A tryptophan, set in a helix among acidic and polar neighbours, is the landmark of this site on a DUF4286 family protein from Mesonia. Beside it lies a largely nonpolar run of proline, methionine, leucine and phenylalanine. The binder is a nanobody, numbered sequentially rather than by an antibody scheme.

Target sequence: MFIFNITVNIQEDIQEAWVDWVKHTYMPRMLSLDTFSKAVMTRVLVEEEMGGYTYSIQYTVPNKTKLESFRAKNKNPLGETPMLFKDKFVYFTTELHIIDEQ

Starting nanobody: QVQLQESGGGLVQPGGSLRLSCAASGSLLSGYIIGWYRQAPGKQRELVAAIMSTGGTLYADSVKGRFTISRDNAKNTVYLQMNSLKPEDTAVYYCTAENVERGLYYWGQGTQVTVSS

Modelled complex:
């Protein structure tokens, strides 16, 4: 079992629309693919005053072959995003191997 | 092909109210993200408000608490209620409709709002 994680920092002024788009459009679209079995969206808690807000979106993947196939086909894991978000977010991805879950 | 027609602009005194309408033809707006942008003379065009297809809203800091965007899918129309208007709200206001998944993005012709005594 693997996790495909996307960490996104967004500007403060798009927070409500961004969260709505992720919850109701982006995550359902990703789950409609054969790749992912579960999605979890979290807000990263920070104690320092940093610009914007940071979110993590974690997708569960059953095996490495499916994860590699997804990456090969999807160079931009967020896909097309609304124009109102242009230049208002940055992101990076990490791939995790689930070692244990209790 | 979607066509957007703005209406409801005009001259109003400071502190007054206007309601802008954006009516669409050629397609239903229910699947679209709708934005209101404005452009004052000599200024860059800026986002004023937006409403997501699912109801989430976004407002520029300069209009928060004074402007309200709303959607009436039965009338295929989006509204911008503008209260407590200030001279700095004077601009041409444009409606936009975006379907991100289909790569479709449309602009209206604009409506003039003038706030002046």
């Amino acid at each position: 079992m693997f996790i495909f994680n996307i960490t996104v920092n967004i500007q403060e002024d798009i927070q409500e629309a961004w969260v709505d788009w992720v919850k109701h459009t982006y995550m359902p679209r990703m789950l409609s693919l054969d790749t992912f079995s579960k999605a979890v969206m979290t807000r990263v808690l920070v104690e320092e005053e940093m610009g914007g807000y940071t979110y993590s979106i974690q997708y569960t993947v059953p095996n490495k072959t499916k994860l590699e196939s997804f990456r090969a086909k999807n160079k931009n894991p967020l896909g097309e995003t609304p124009m109102l978000f242009k230049d208002k977010f940055v992101y990076f991805t990490t791939e995790l191997h689930i070692i244990d879950e209790q | 092909q979607v066509q957007l027609q703005e209406s409801g602009g005009g001259l109003v005194q400071p502190g007054g109210s206007l309601r802008l309408s954006c009516a669409a033809s050629g397609s239903l707006l229910s699947g679209y993200i709708i934005g209101w942008y404005r452009q004052a003379p000599g200024k860059q065009r800026e986002l004023v408000a937006a409403i997501m297809s699912t109801g989430g809203t976004l407002y520029a800091d300069s209009v928060k608490g004074r402007f309200t965007i709303s959607r009436d899918n039965a009338k295929n129309t989006v509204y911008l209620q503008m209260n407590s208007l200030k001279p700095e709200d004077t601009a041409v206001y444009y409606c936009t409709a975006e379907n991100v998944e289909r790569g479709l993005y449309y602009w209206g012709q604009g409506t003039q709002v003038t706030v002046s005594s």

All structures and outcomes here are computed, not measured, and each effect comes from comparing predicted interfaces.

Initially, the binder's CDR2 lies along target residues D13 to H24, CDR1 touches P82, and CDR3 covers E80 to M83 and reaches R29. Each variant is compared with the parent sequence, the best design so far, and its mutations are kept only if it comes out ahead.

## E98Y and V100A

What happens when CDR3 takes both E98Y and V100A?

Computed binding goes down. In the parent sequence, E98 rests against target P82 and M83 and hydrogen-bonds to the M83 backbone, while V100 covers target E80, T81 and P82. The variant cannot be placed reliably, so its contacts are unknown, and either mutation could be responsible.

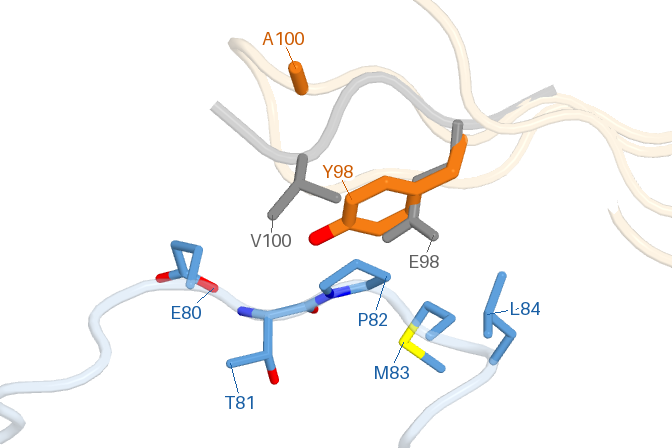
E98Y and V100A overlaid on the parent's pose near target E80 to L84, with old side chains gray, new ones orange and target residues blue. Throughout, dashed lines are the polar contacts of just the one model drawn; the text goes by what most predictions agree on, which may be fewer bonds.

## L58Y and V100F

How do two new aromatic rings fare, L58Y in CDR2 and V100F in CDR3?

They are predicted to improve binding, and both enter the parent sequence. Like leucine, Y58 touches target D13 and I14, but it trades contact with A17 for a hydrogen bond to D13. F100 keeps valine's contacts and extends to target W21 and R29, plausible partners for a ring. Binder I33 also gains target L84 and binder E101 gains T25, while binder D61 approaches the similarly charged D13. Neither mutation can be credited alone.

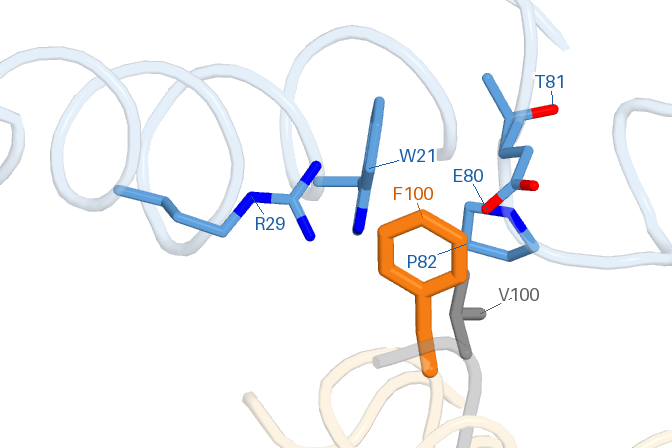
V100F among target W21, R29 and E80 to P82.

## Y58E and E98I

What follows from Y58E in CDR2 together with E98I in CDR3?

Predicted binding is greatly reduced, with no dependable pose. Glutamate at 58 may be repelled by target D13, and isoleucine at 98 has no side-chain group that could hydrogen-bond to the target's M83 backbone.

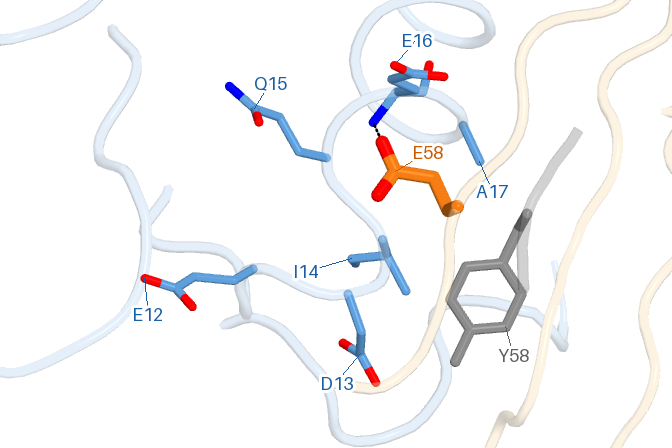
Y58E beside target E12 to A17.

## E98R

How does a lone charge reversal in CDR3, E98R, affect the design?

The variant comes out far behind in the prediction. Its placement is uncertain, but this time position 98 is isolated. Glutamate can accept a hydrogen bond from the target's M83 backbone, whereas arginine is a longer donor that probably fits poorly beside P82 and M83.

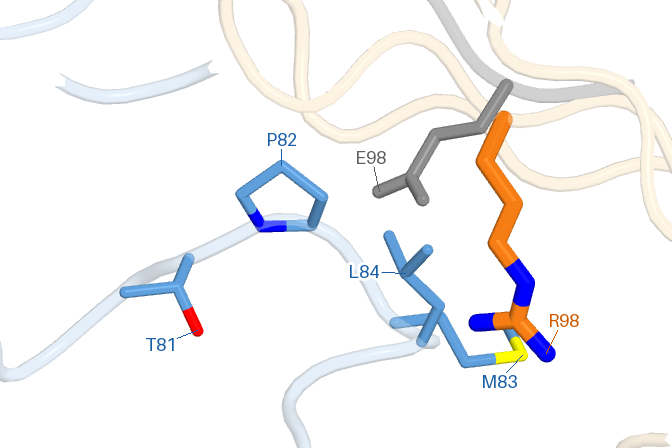
E98R overlaid on the parent's pose near target T81 to L84.

## M52R and F100I

What is the effect of pairing M52R in CDR2 with F100I in CDR3?

Computed binding drops sharply, and no clear binding arrangement emerges. Binder M52 only grazes target A17, D20, W21, L84 and F85, but these mostly nonpolar surroundings may be a costly place for a charge. Isoleucine at 100 may also fall short of target W21 and R29.

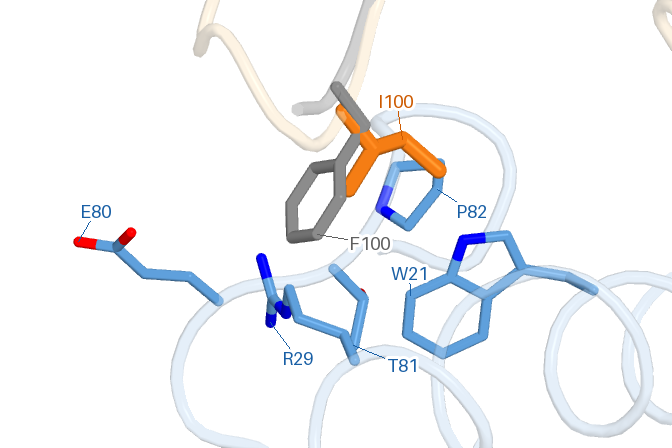
F100I overlaid on the parent's pose with target W21, R29 and E80 to P82.

## E98N and Y105S

Where do two smaller polar residues in CDR3, E98N and Y105S, leave the design?

They are strongly disfavored by the calculation. Both original side chains lie against target M83, so shortening them plausibly uncovers the methionine and disturbs the bond to its backbone. There is no trustworthy pose to confirm this.

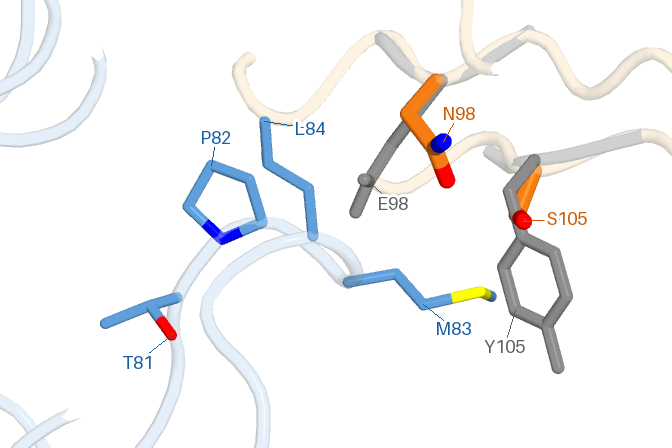
E98N and Y105S overlaid on the parent's pose by target T81 to L84.

## A50K and F100I

What if A50K in CDR2 accompanies F100I in CDR3?

The pair is predicted to impair binding severely, leaving the new contacts unresolved. Binder A50 sits just within reach of target L84, where a long, charged lysine may be hard to accommodate. Its effect cannot be separated here from losing the ring at 100.

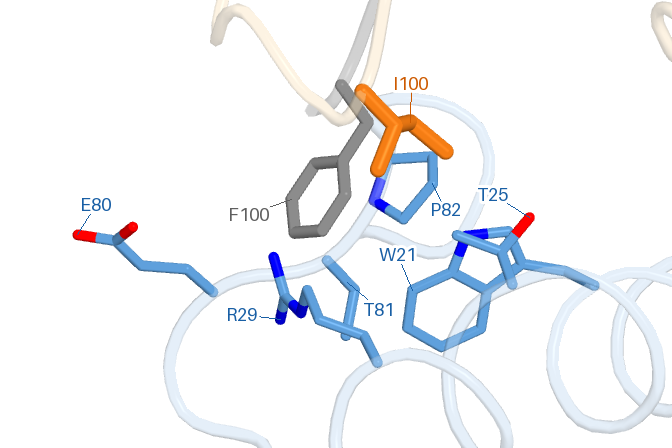
F100I overlaid on the parent's pose near target W21, T25, R29 and E80 to P82.

## Y58L and E101Q

How does the CDR2 reversion Y58L perform alongside E101Q in CDR3?

Predicted binding is reduced. Leucine cannot make tyrosine's hydrogen bond to target D13, and glutamine removes a negative charge next to target T25, near R29. Either might matter, but the modelled complex is too uncertain to tell.

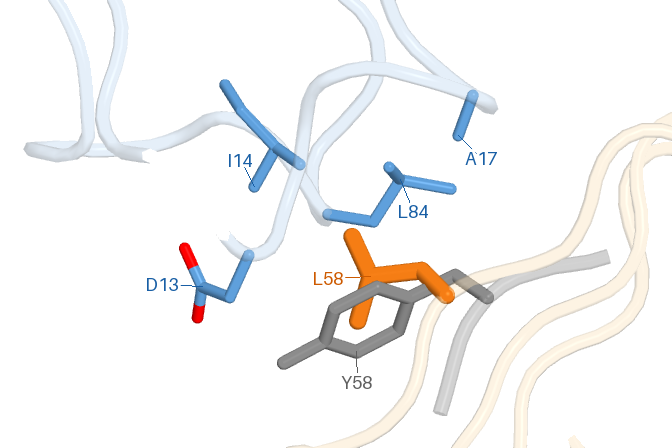
Y58L with target D13, I14, A17 and L84.

## F100D

What does exchanging a ring for an acid, F100D in CDR3, do?

Predicted binding is essentially unchanged, and the parent sequence keeps F100. Aspartate gives up target E80 and T81 but still touches W21 and P82, adding a hydrogen bond to W21 and a salt bridge with R29. Target L84 loses binder I33 while gaining A50, M52 and a backbone hydrogen bond from E98. The new interactions appear to make up for the missing ring.

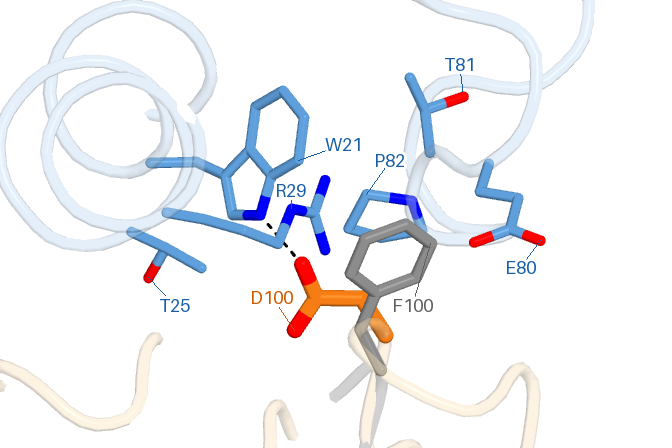
F100D among target W21, T25, R29 and E80 to P82.

## A50L and E101K

What comes of combining A50L in CDR2 with E101K in CDR3?

This variant falls far behind in the prediction and has no reliable placement. Leucine may crowd target L84 despite being nonpolar, and lysine at 101, beside target T25, may be repelled by R29.

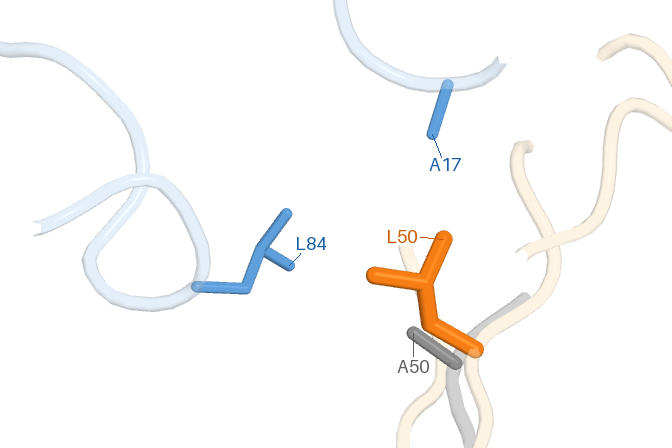
A50L near target A17 and L84.

## A50K

How does A50K in CDR2 behave by itself?

Computed binding goes down steeply, so this mutation needs no help from F100I to cause a large loss. No firm pose shows why. Together with the leucine variant, it suggests that alanine's light contact with target L84 leaves little room for anything larger.

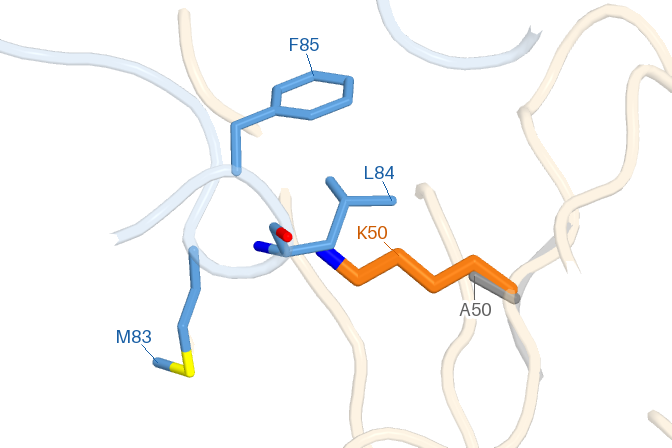
A50K overlaid on the parent's pose beside target M83, L84 and F85.

## I33Q and E98D

What results from I33Q in CDR1 plus E98D in CDR3?

The calculation heavily disfavors them, without settling on a pose. Glutamine puts a polar group where isoleucine meets target P82 and L84. Aspartate keeps the charge at 98 but, one carbon shorter, may miss the target's M83 backbone.

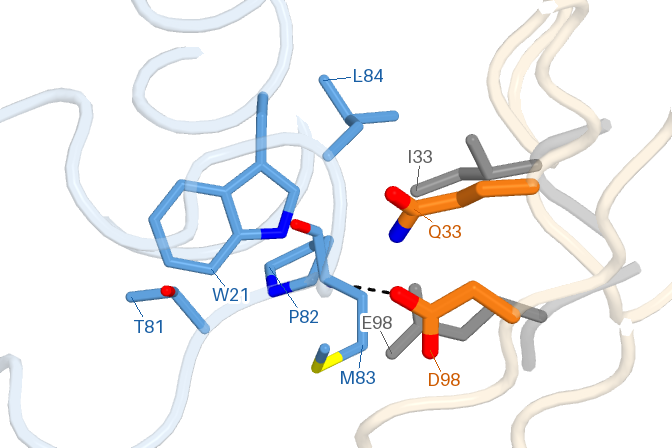
E98D and I33Q with target W21 and T81 to L84.

## F100V and E101D

How do the adjacent CDR3 mutations F100V and E101D compare with the parent sequence?

They come out behind in the prediction. Valine retains target E80 to P82 but loses W21 and R29, while D101 forms a salt bridge with R29 in place of the T25 contact. Target L84 passes from binder I33 to A50, and binder D61 no longer sits close to target D13. The salt bridge seemingly fails to repay the lost packing.

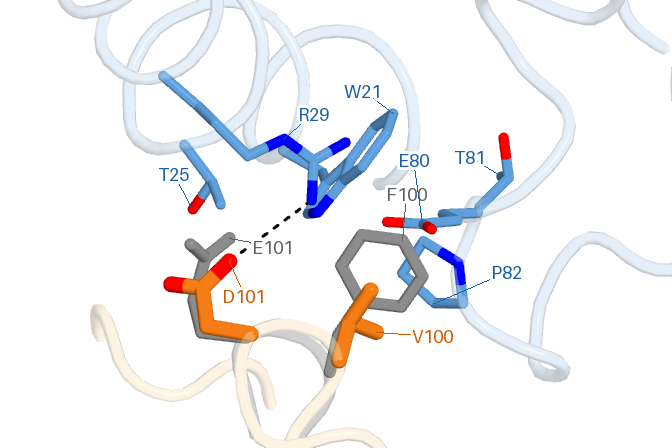
F100V and E101D near target W21, T25, R29 and E80 to P82.

## I33T and Y105E

Which way do I33T in CDR1 and Y105E in CDR3 move the prediction?

Predicted binding is much reduced, and the new contacts cannot be assigned. Binder I33 covers target P82 and L84, and Y105 covers M83. More polar replacements probably suit this greasy patch poorly, though their separate shares are unknown.

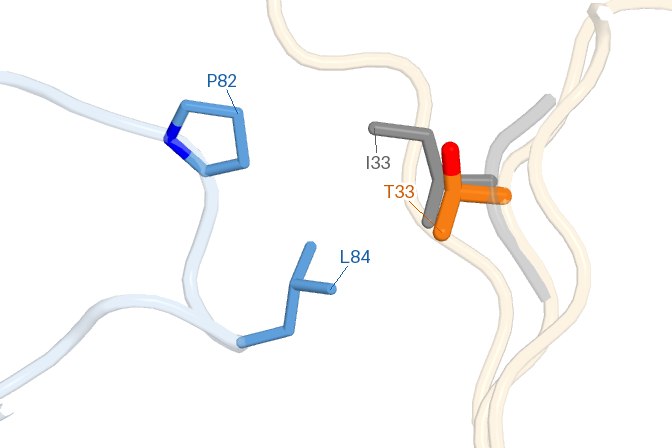
I33T beside target P82 and L84.

## G56V

What happens when G56V adds a side chain in CDR2?

Computed binding goes up substantially, and V56 joins the parent sequence. Glycine has no lasting contact with the target, whereas valine lies against E16, A17 and D20 on its helix. Covering this unused surface likely explains the gain, even though binder E98 loses its packing against target M83. Acidic residues, too, offer carbon atoms to a nonpolar neighbour.

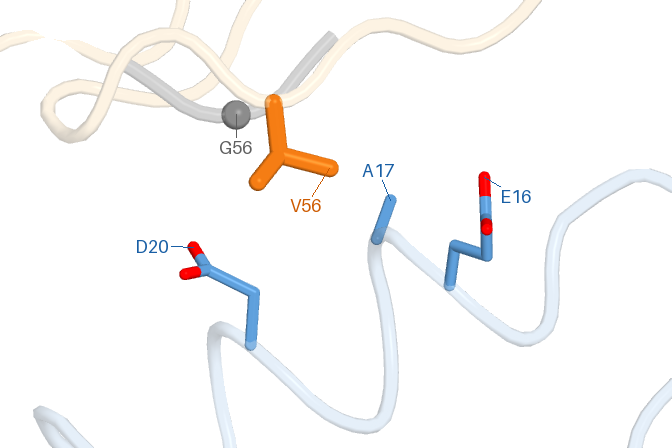
G56V with target E16, A17 and D20.

## Y58A and Y105L

What is the effect of replacing two tyrosines, through Y58A in CDR2 and Y105L in CDR3?

The pair is favored by the calculation and carried forward. Alanine loses the hydrogen bond to target D13 and only brushes D13, I14 and A17, so that bond is dispensable here. L105 stays against target M83, now joined by binder Y37 in the framework and T96 in CDR3. Binder M52 gains target D20, while V56 loses A17. Leucine may let M83 nestle closer, but neither mutation is tested alone.

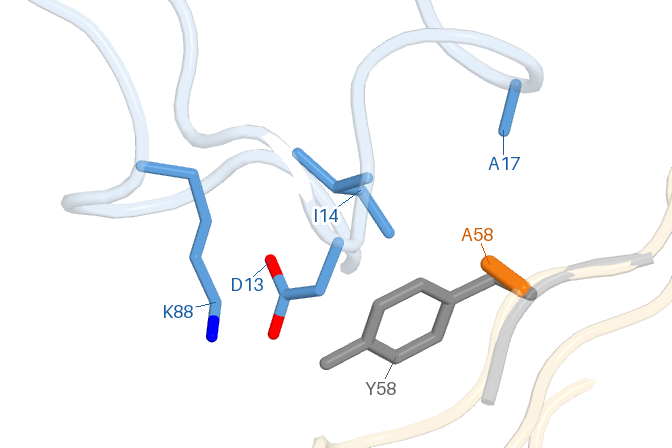
Y58A near target D13, I14, A17 and K88.

## L29I and E101N

How does the design respond to L29I in CDR1 with E101N in CDR3?

Computed binding stays about level, so neither is kept. Binder position 29 makes no consistent target contact before or after. N101 exchanges contact with target T25 for a hydrogen bond to R29, which binder F100 also touches again. A negative charge at 101 thus appears unnecessary in this setting.

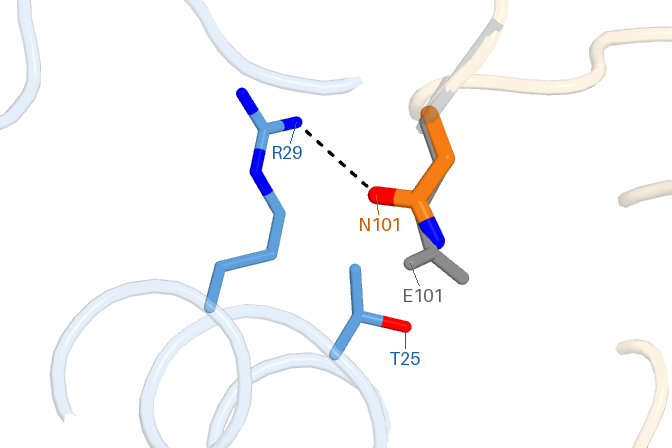
E101N beside target T25 and R29.

## What the target wants

The best design carries G56V, L58A, V100F and Y105L. Its predicted binding is greatly improved over the start, and its interface is modelled with confidence.

Final nanobody: QVQLQESGGGLVQPGGSLRLSCAASGSLLSGYIIGWYRQAPGKQRELVAAIMSTGVTAYADSVKGRFTISRDNAKNTVYLQMNSLKPEDTAVYYCTAENFERGLLYWGQGTQVTVSS

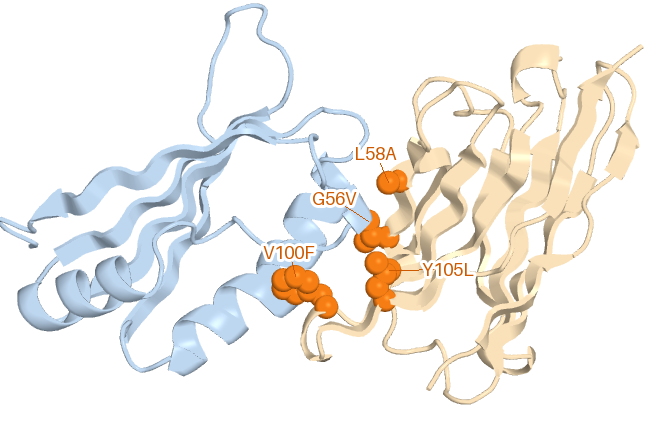
The whole final complex, with the target pale blue, the binder pale orange and side chains that differ from the start as orange spheres.

The predictions favor nonpolar cover for target P82, M83 and L84, supplied by binder I33 and L105 with T96 and framework Y37, L47 and W107. Within that patch they favor E98, hydrogen-bonded to the M83 backbone. Every variant replacing it falls behind, although only arginine is tested alone.

Along the target helix, valine at binder position 56 is the clearest single gain, alongside M52 against target W21 and T54 hydrogen-bonded to D20. Binder position 100 does best with a side chain that engages W21, whether phenylalanine or aspartate. Position 58 can be small, and 101 can be a neutral asparagine.

The predictions argue against lysine at binder position 50 and arginine at 98. Less directly, from paired mutations, they also discourage other bulk at 50, polar residues at 33 or 105, positive charge at 52 or 101, and an acid at 58 beside target D13.